The target is a gamma-butyrobetaine hydroxylase-like N-terminal domain-containing protein from Betaproteobacteria.

Target sequence: MSAAPGRSQASSHRSPQGEGTPVSADAVHPVDIVHHQASGQLDIGWSDGLQASMSSRDLRCACRCAACVKLRRDGLGPTPPATTRMTELHPVGEFGLQLCFDDGHDRGIYPWPYLRELSSTLASEA

Starting nanobody, numbered sequentially along the chain: EVQLVESGGGLVQAGGSLRLSCVASGIRFSIFNTAWYRQPPGNERDWVATIEIVYTEYADSVKGRFTVSRDNAKNTLYLQMNSLEPEDTATYYCWDGYHGIWGQGTLVTVSS

The two are predicted to dock like this:
């Protein structure tokens, strides 16, 4: 079991190790990240209190890798099905996450500022 | 019924301006993969501009002259076209790539 020792918020203040270099005390950063494999949701808790839950389909549609940019310019996609699932996520240094999907697409790098904008936009869509 | 409907096209003299609108009905416009395209008389559809959550992009031929925007409350996508040139003559289409839906197009004719 990944007995996350108590959950990160209690014992670690964990964010990227450079995060404490608080040249910007108002910089928003992630404090909690959970991938729910069964539902395909990615949950991010942000330092300013925003809690976001984003679907795999929305994240796949939001990919900004060069191939996806070309698909958009050509009017060919990405148009993933509602059943799309994220299969893996990997940290990319301090910059963000690499997200991998069940369609085999694994080239998407999602910087933290981008994930924050997605989080904000999706939370306000109601 | 689900559809995208463009409007605002017409005849304009070179140097003029037009604003196109694209209203979605039956669905909410996606916040992902929305864009404008144009098809000059002849046949190839060309990409014009993309608007997404955090950024916009423009084809080189329109950069600085065209501006894309959206109004979520009105479920509407806009294309502001300034400094129009005869080569901008085309049928303009909006696209929602999340839902895979095209509009039916609005004709813009720029006369010299």
């Amino acid at each position: 079991m990944s007995a996350a020792p108590g959950r990160s918020q209690a014992s670690s203040h964990r964010s990227p190790q450079g995060e404490g270099t608080p040249v910007s005390a108002d910089a928003v950063h992630p404090v909690d990240i959970v991938h729910h494999q069964a539902s395909g949701q990615l949950d991010i808790g942000w330092s300013d209190g925003l809690q976001a839950s984003m679907s795999s389909r929305d994240l796949r549609c939001a990919c900004r890798c060069a191939a996806c940019v070309k698909l958009r310019r050509d009017g060919l996609g990405p148009t993933p099905p509602a059943t799309t699932r994220m299969t893996e996520l990997h940290p990319v240094g301090e910059f963000g996450l690499q997200l991998c999907f069940d369609d085999g697409h694994d080239r998407g790098i999602y910087p933290w500022p981008y994930l924050r904008e997605l989080s904000s936009t999706l939370a306000s869509e109601a | 019924e689900v559809q995208l409907v463009e409007s605002g096209g017409g005849l304009v003299q070179a140097g003029g301006s037009l604003r196109l609108s694209c209203v979605a009905s039956g669905i909410r416009f996606s916040i992902f993969n929305t864009a404008w395209y144009r098809q000059p008389p002849g046949n190839e559809r060309d990409w014009v501009a993309t608007i997404e959550i955090v950024y916009t992009e423009y084809a080189d031929s329109v950069k600085g002259r065209f501006t894309v925007s959206r109004d979520n409350a009105k479920n509407t996508l806009y294309l502001q076209m300034n400094s129009l040139e005869p080569e901008d003559t085309a049928t303009y289409y909006c696209w929602d790539g999340y839902h895979g839906i095209w509009g039916q197009g609005t004709l813009v004719t720029v006369s010299s």

All structures and binding effects here are computed rather than measured, and may be mistaken.

## Candidate 1: Y98W

As far as binding the target goes, Y98W is predicted to be detrimental. The swap enlarges an aromatic side chain in CDR3 and removes its hydroxyl. Neither version of the binder can be placed reliably on the target, so contacts offer no explanation. The starting design remains the reference, the best design so far.

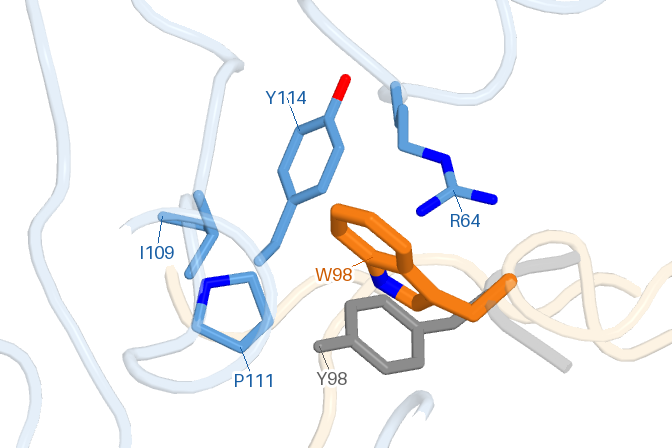
Y98W, with the old binder laid onto the new pose, showing the old side chain in gray, the new one in orange and target Arg64, Ile109, Pro111 and Tyr114 in blue. Only one of the repeated predictions is pictured each time, with dashes for its possible hydrogen bonds; the description keeps to bonds found in a majority of the models.

## Candidate 2: N33D

N33D makes predicted binding weaker. A neutral amide in CDR1 becomes a negatively charged group of nearly the same shape. The binding mode is uncertain before and after, so the loss cannot be traced to any target residue, and the swap is dropped.

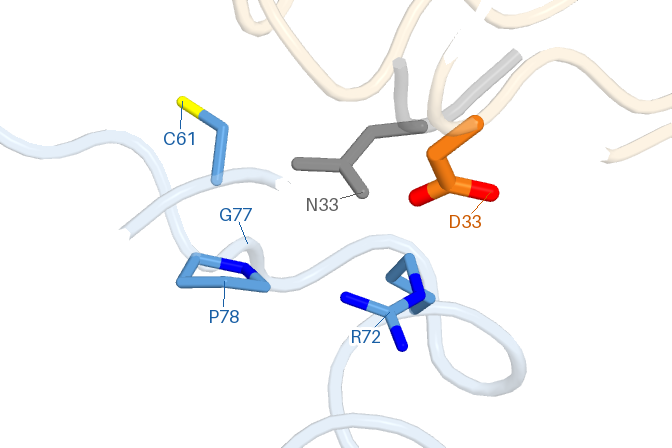
N33D with target Cys61, Arg72, Gly77 and Pro78.

## Candidate 3: W95N

W95N probably impairs binding, according to the prediction. It replaces a broad aromatic surface at the base of CDR3 with a small polar group. No dependable complex emerges to show what that costs, and the reference keeps its tryptophan.

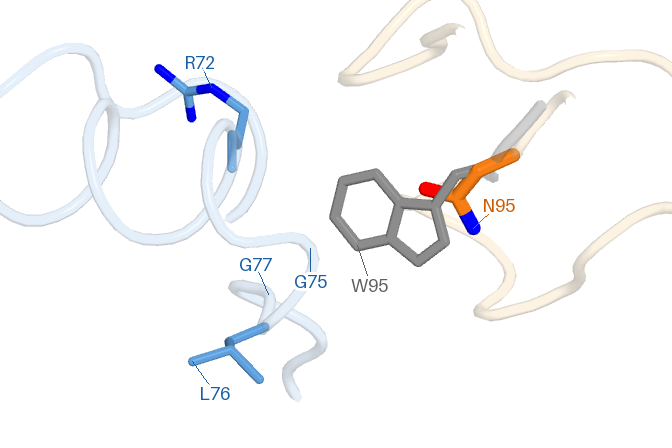
W95N with target Arg72, Gly75, Leu76 and Gly77.

## Candidate 4: V54Y

V54Y is flagged for a possible loss of predicted affinity. A compact aliphatic residue in CDR2 gives way to a much longer aromatic one. The binder's placement stays unresolved, leaving the cause open, and the swap is not kept.

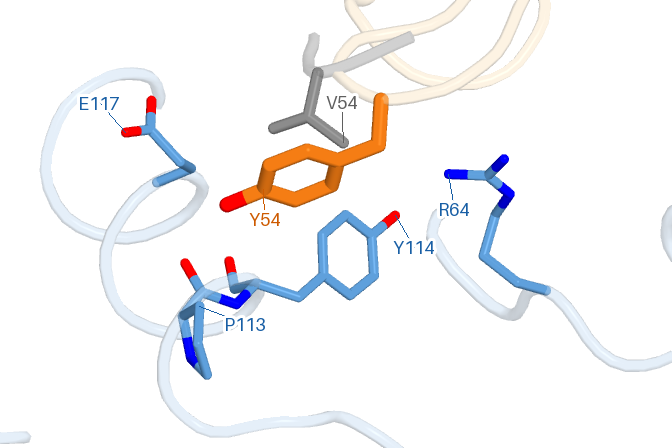
V54Y with target Arg64, Pro113, Tyr114 and Glu117.

## Candidate 5: F32E

For binding to the target, F32E is computed to be detrimental. It puts a carboxylate where CDR1 had a hydrophobic ring. Losing nonpolar surface may matter, but neither structure is certain enough to show this. The reference is unchanged.

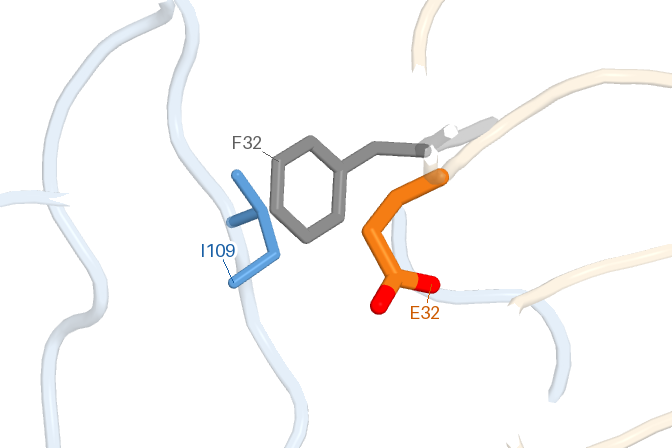
F32E, with the old binder laid onto the new pose, and target Ile109.

## Candidate 6: G100D

G100D makes modelled binding weaker. Aspartate adds a charge to CDR3 and allows less backbone freedom than glycine. Without a trustworthy binding geometry, neither effect can be tied to the result, and the swap is discarded.

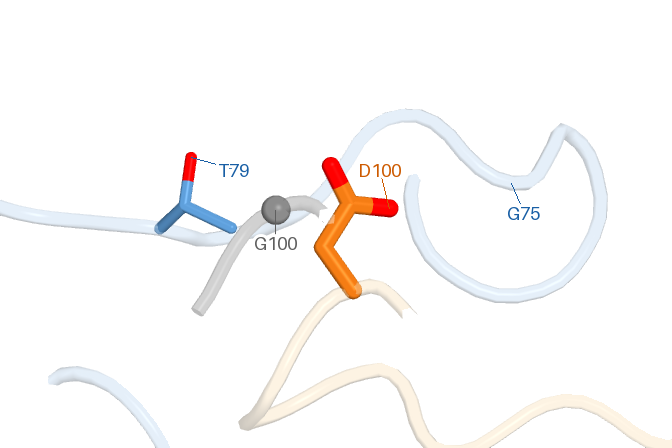
G100D with target Gly75 and Thr79.

## Candidate 7: V54P

V54P is expected to impair binding. Proline restricts the CDR2 backbone and removes an amide hydrogen that could donate a hydrogen bond. The binder again has no well-defined position from which to judge these changes, so valine stays.

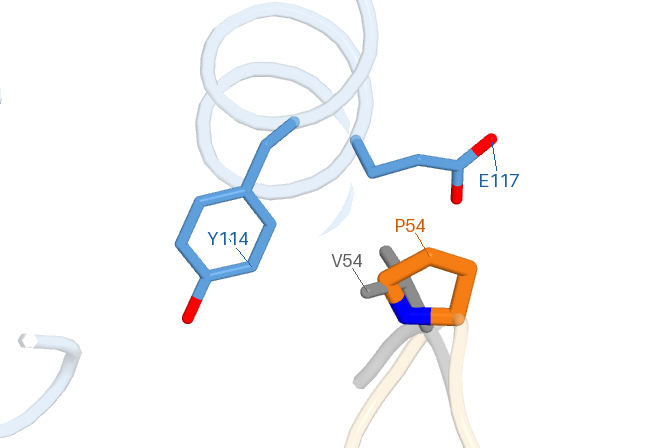
V54P with target Tyr114 and Glu117.

## Candidate 8: I53A

I53A is flagged for a possible gain in predicted affinity. With this CDR2 side chain cut back to a methyl group, the binder settles into a credible pose, in which its Ala53 only grazes Leu118 and Thr121 on a target helix. A reasonable inference is that isoleucine is too bulky to let the loop sit against that helix. This candidate becomes the reference.

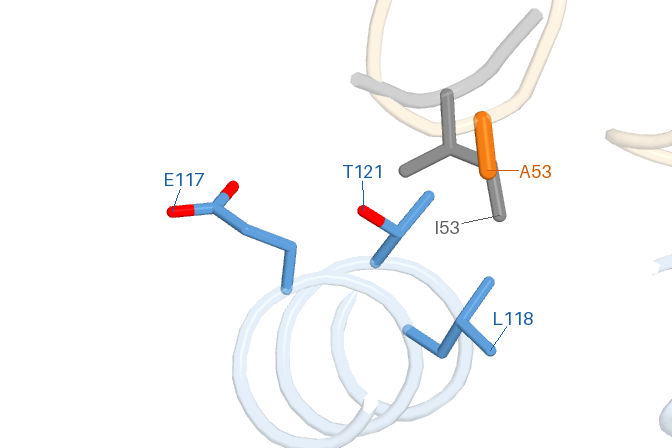
I53A with target Glu117, Leu118 and Thr121.

## Candidate 9: V54Y

On the new reference, V54Y is predicted to be highly detrimental to binding. Binder Val54 rests against target Tyr114 and Glu117, and with tyrosine in its place the complex is no longer reliably defined. The ring may not fit the space that valine fills along the helix. The swap is rejected again.

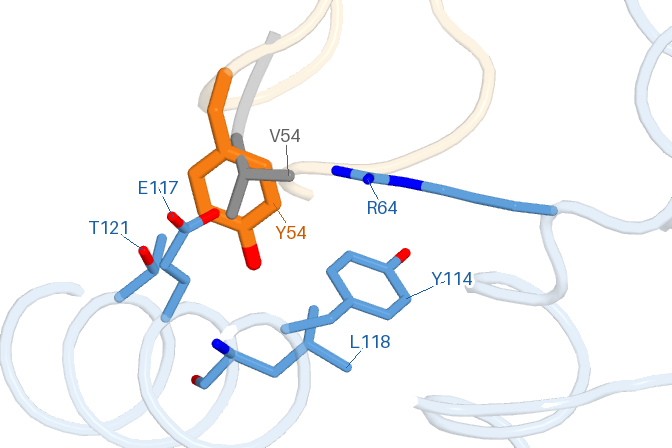
V54Y with target Arg64, Tyr114, Glu117, Leu118 and Thr121.

## Candidate 10: W95Y

W95Y leaves predicted binding about the same. Binder Trp95 lies against target Arg72, Gly75 and Gly77, whereas the smaller tyrosine only brushes Gly75, Gly77 and Thr79. Binder Asn33 also trades its hydrogen bonds to target Arg72 and the Pro78 backbone for one to the Gly77 backbone. This glycine-rich target loop seems to accept either ring, and the reference retains Trp95.

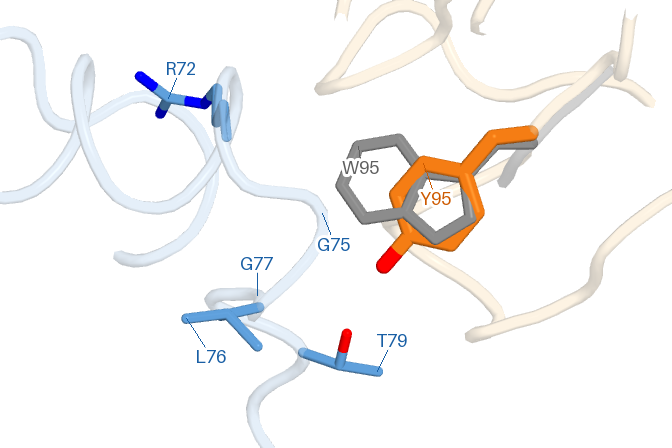
W95Y with target Arg72, Gly75, Gly77 and Thr79.

## Candidate 11: Y55R

Y55R probably improves binding, as modelled. Both the old and the new CDR2 side chain lean on target Arg64, and arginine brings two positive charges close together, which is normally unfavorable. However, binder Glu52 gains a salt bridge to that same Arg64, and this indirect change may outweigh the repulsion. Y55R joins I53A in the reference.

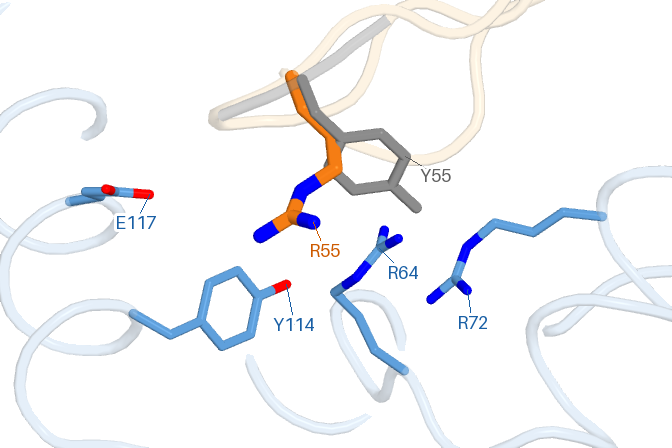
Y55R with target Arg64, Arg72, Tyr114 and Glu117.

## Candidate 12: G97N

G97N is flagged for a large loss of predicted affinity. Binder Gly97, in CDR3, hydrogen-bonds through its backbone to target Thr79, and after the swap the binder has no convincing placement. That close backbone approach may leave no room for a side chain, or may need a conformation that glycine adopts most easily. Glycine is retained.

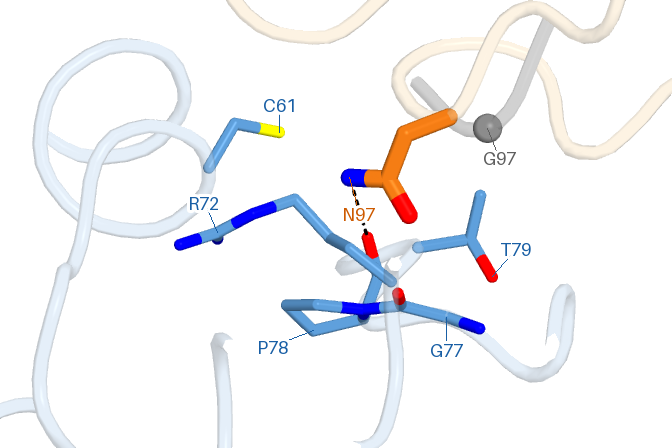
G97N with target Cys61, Arg72, Gly77, Pro78 and Thr79.

## Candidate 13: N33M

As far as computed binding goes, N33M is detrimental. Binder Asn33 contacts target Cys61 and Arg72 and hydrogen-bonds to Arg72 and the Pro78 backbone. Methionine touches all three residues but forms neither bond. Since W95Y loses the same bonds at no clear cost, albeit with a replacement, methionine's greater length may also contribute. The reference keeps Asn33.

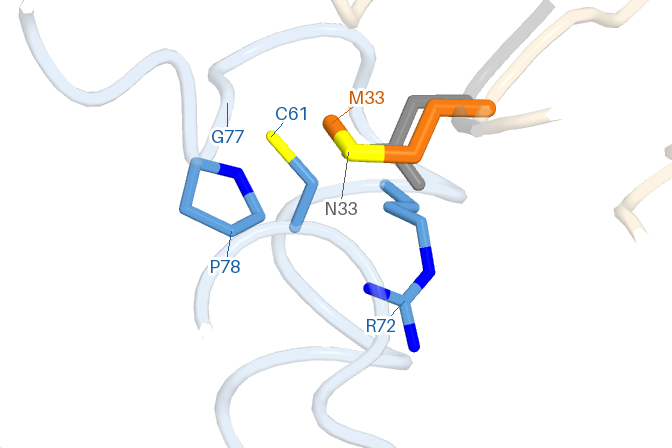
N33M with target Cys61, Arg72, Gly77 and Pro78.

## Candidate 14: A53N

A53N makes predicted binding much weaker. Where binder Ala53 skims target Leu118 and Thr121, asparagine presses against Glu117 and Thr121 and hydrogen-bonds to both. These added contacts do not explain the loss. Taken with the original isoleucine, the result suggests that the position needs a very small residue, regardless of polarity. Alanine stays.

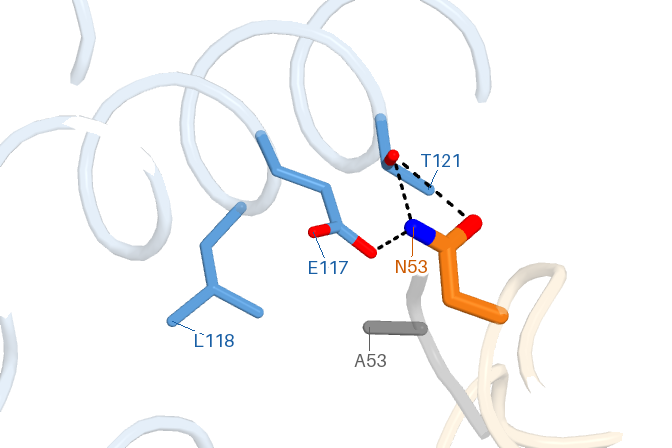
A53N with target Glu117, Leu118 and Thr121.

## Candidate 15: I31R

I31R is expected to impair binding. In CDR1, Ile31 sits against target Thr121, Leu122 and Glu125. Arginine forms a salt bridge with Glu125 but gives up the two helix residues. A charge pair made by a long, flexible side chain plausibly fails to repay that lost packing, and the swap is dropped.

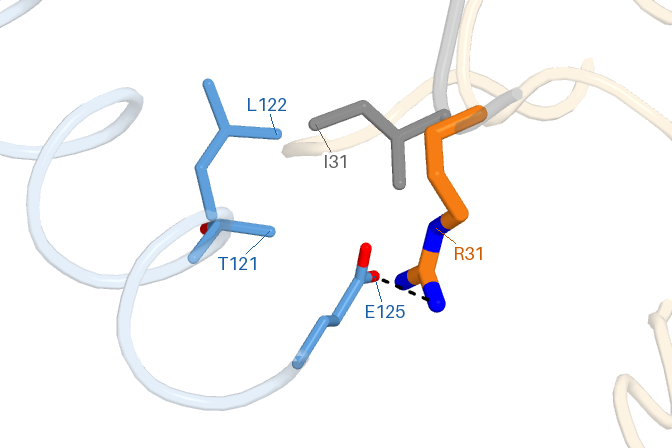
I31R with target Thr121, Leu122 and Glu125.

## Candidate 16: I31N

I31N registers as having little or no effect on predicted affinity. Asparagine loses isoleucine's contact with target Leu122, but stays against Thr121 and Glu125 and hydrogen-bonds to the latter. Nearby, binder Asn33 loses its bonds to target Arg72 and the Pro78 backbone. A compact side chain that still contacts the helix appears sufficient at position 31. With no clear gain, the reference keeps Ile31.

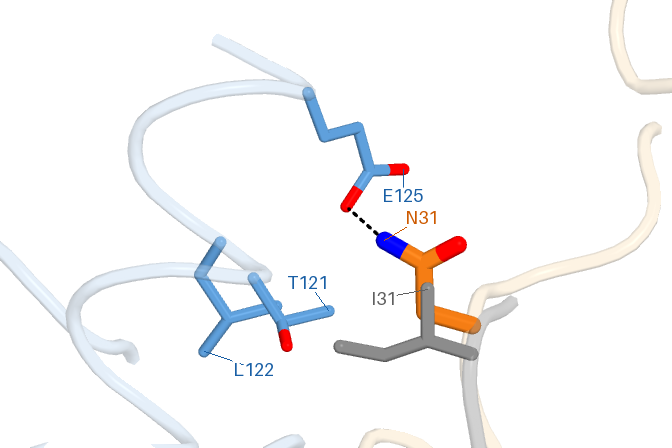
I31N with target Thr121, Leu122 and Glu125.

## Candidate 17: F32I

For binding to the target, F32I is predicted to be beneficial. Isoleucine preserves this CDR1 position's contacts with target Asp58, Cys61, Ala62 and Leu122, but no longer reaches Leu118. Binder Asn33 also loses its hydrogen bonds to target Arg72 and the Pro78 backbone. The contacts alone do not account for the gain, though a smaller hydrophobic group may fit more easily between the helices. F32I is carried into the reference.

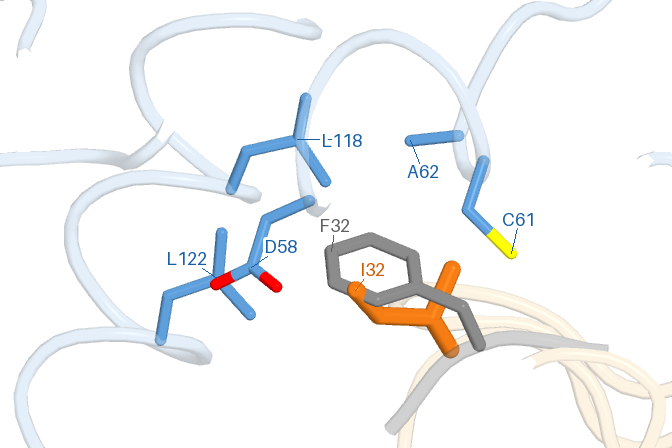
F32I with target Asp58, Cys61, Ala62, Leu118 and Leu122.

## Candidate 18: V54S

V54S makes modelled binding far weaker. Valine's packing against target Tyr114 and Glu117 is replaced by hydrogen bonds to Glu117 from the serine side chain and backbone. Elsewhere in the binder, Asn33 regains its bonds to target Arg72 and the Pro78 backbone, Ala53 meets target Glu117, and Glu52 loses contact with target Arg72. The added polar interactions apparently cannot substitute for valine's nonpolar fit, and the swap is rejected.

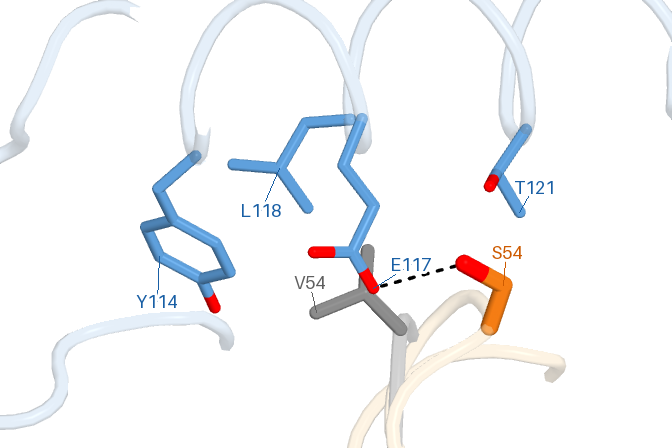
V54S with target Tyr114, Glu117, Leu118 and Thr121.

## Final design and target preferences

The best design carries F32I/I53A/Y55R. It is predicted to bind far better than the starting nanobody, and its interface is modelled with confidence.

Final sequence: EVQLVESGGGLVQAGGSLRLSCVASGIRFSIINTAWYRQPPGNERDWVATIEAVRTEYADSVKGRFTVSRDNAKNTLYLQMNSLEPEDTATYYCWDGYHGIWGQGTLVTVSS

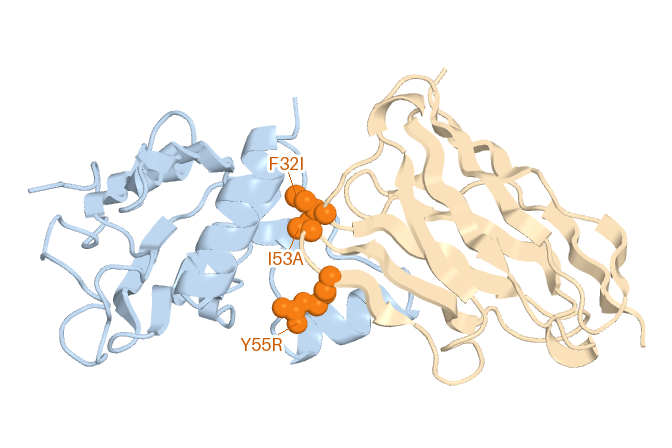
The whole final complex, with the target in pale blue, the binder in pale orange and the side chains changed by F32I/I53A/Y55R as orange spheres.

Against the target's helices, the predictions favor compact, mostly nonpolar binder residues. Position 32 prefers isoleucine, spanning target Asp58, Cys61, Ala62 and Leu122, while position 31 accepts isoleucine or asparagine. Position 33 does best with asparagine, beside target Cys61 and Arg72. In CDR2, the favored pairing is a minimal alanine at 53 with valine at 54, which covers target Tyr114 and Glu117.

Around target Arg64, the predictions favor arginine at binder position 55 in the company of acidic residues: binder Glu52 forms a salt bridge with Arg64, and binder Glu57 with both Arg64 and Arg73. Along the target loop from Gly75 to Thr79, they favor an aromatic residue at binder position 95 and glycine at 97. Binder Tyr98 adds packing and hydrogen bonds at target Arg57 and Asp58. Framework residues Tyr37, Trp47 and Trp102 meet the target between Arg72 and Gly75, although, like the two glutamates, they are not tested by any swap.

The predictions most strongly disfavor enlarging binder Ala53 or Gly97 and replacing Val54 with a bulky or polar residue. They also argue against long side chains at 31 and 33, and against giving up close packing on the target's helices for an extra hydrogen bond or salt bridge.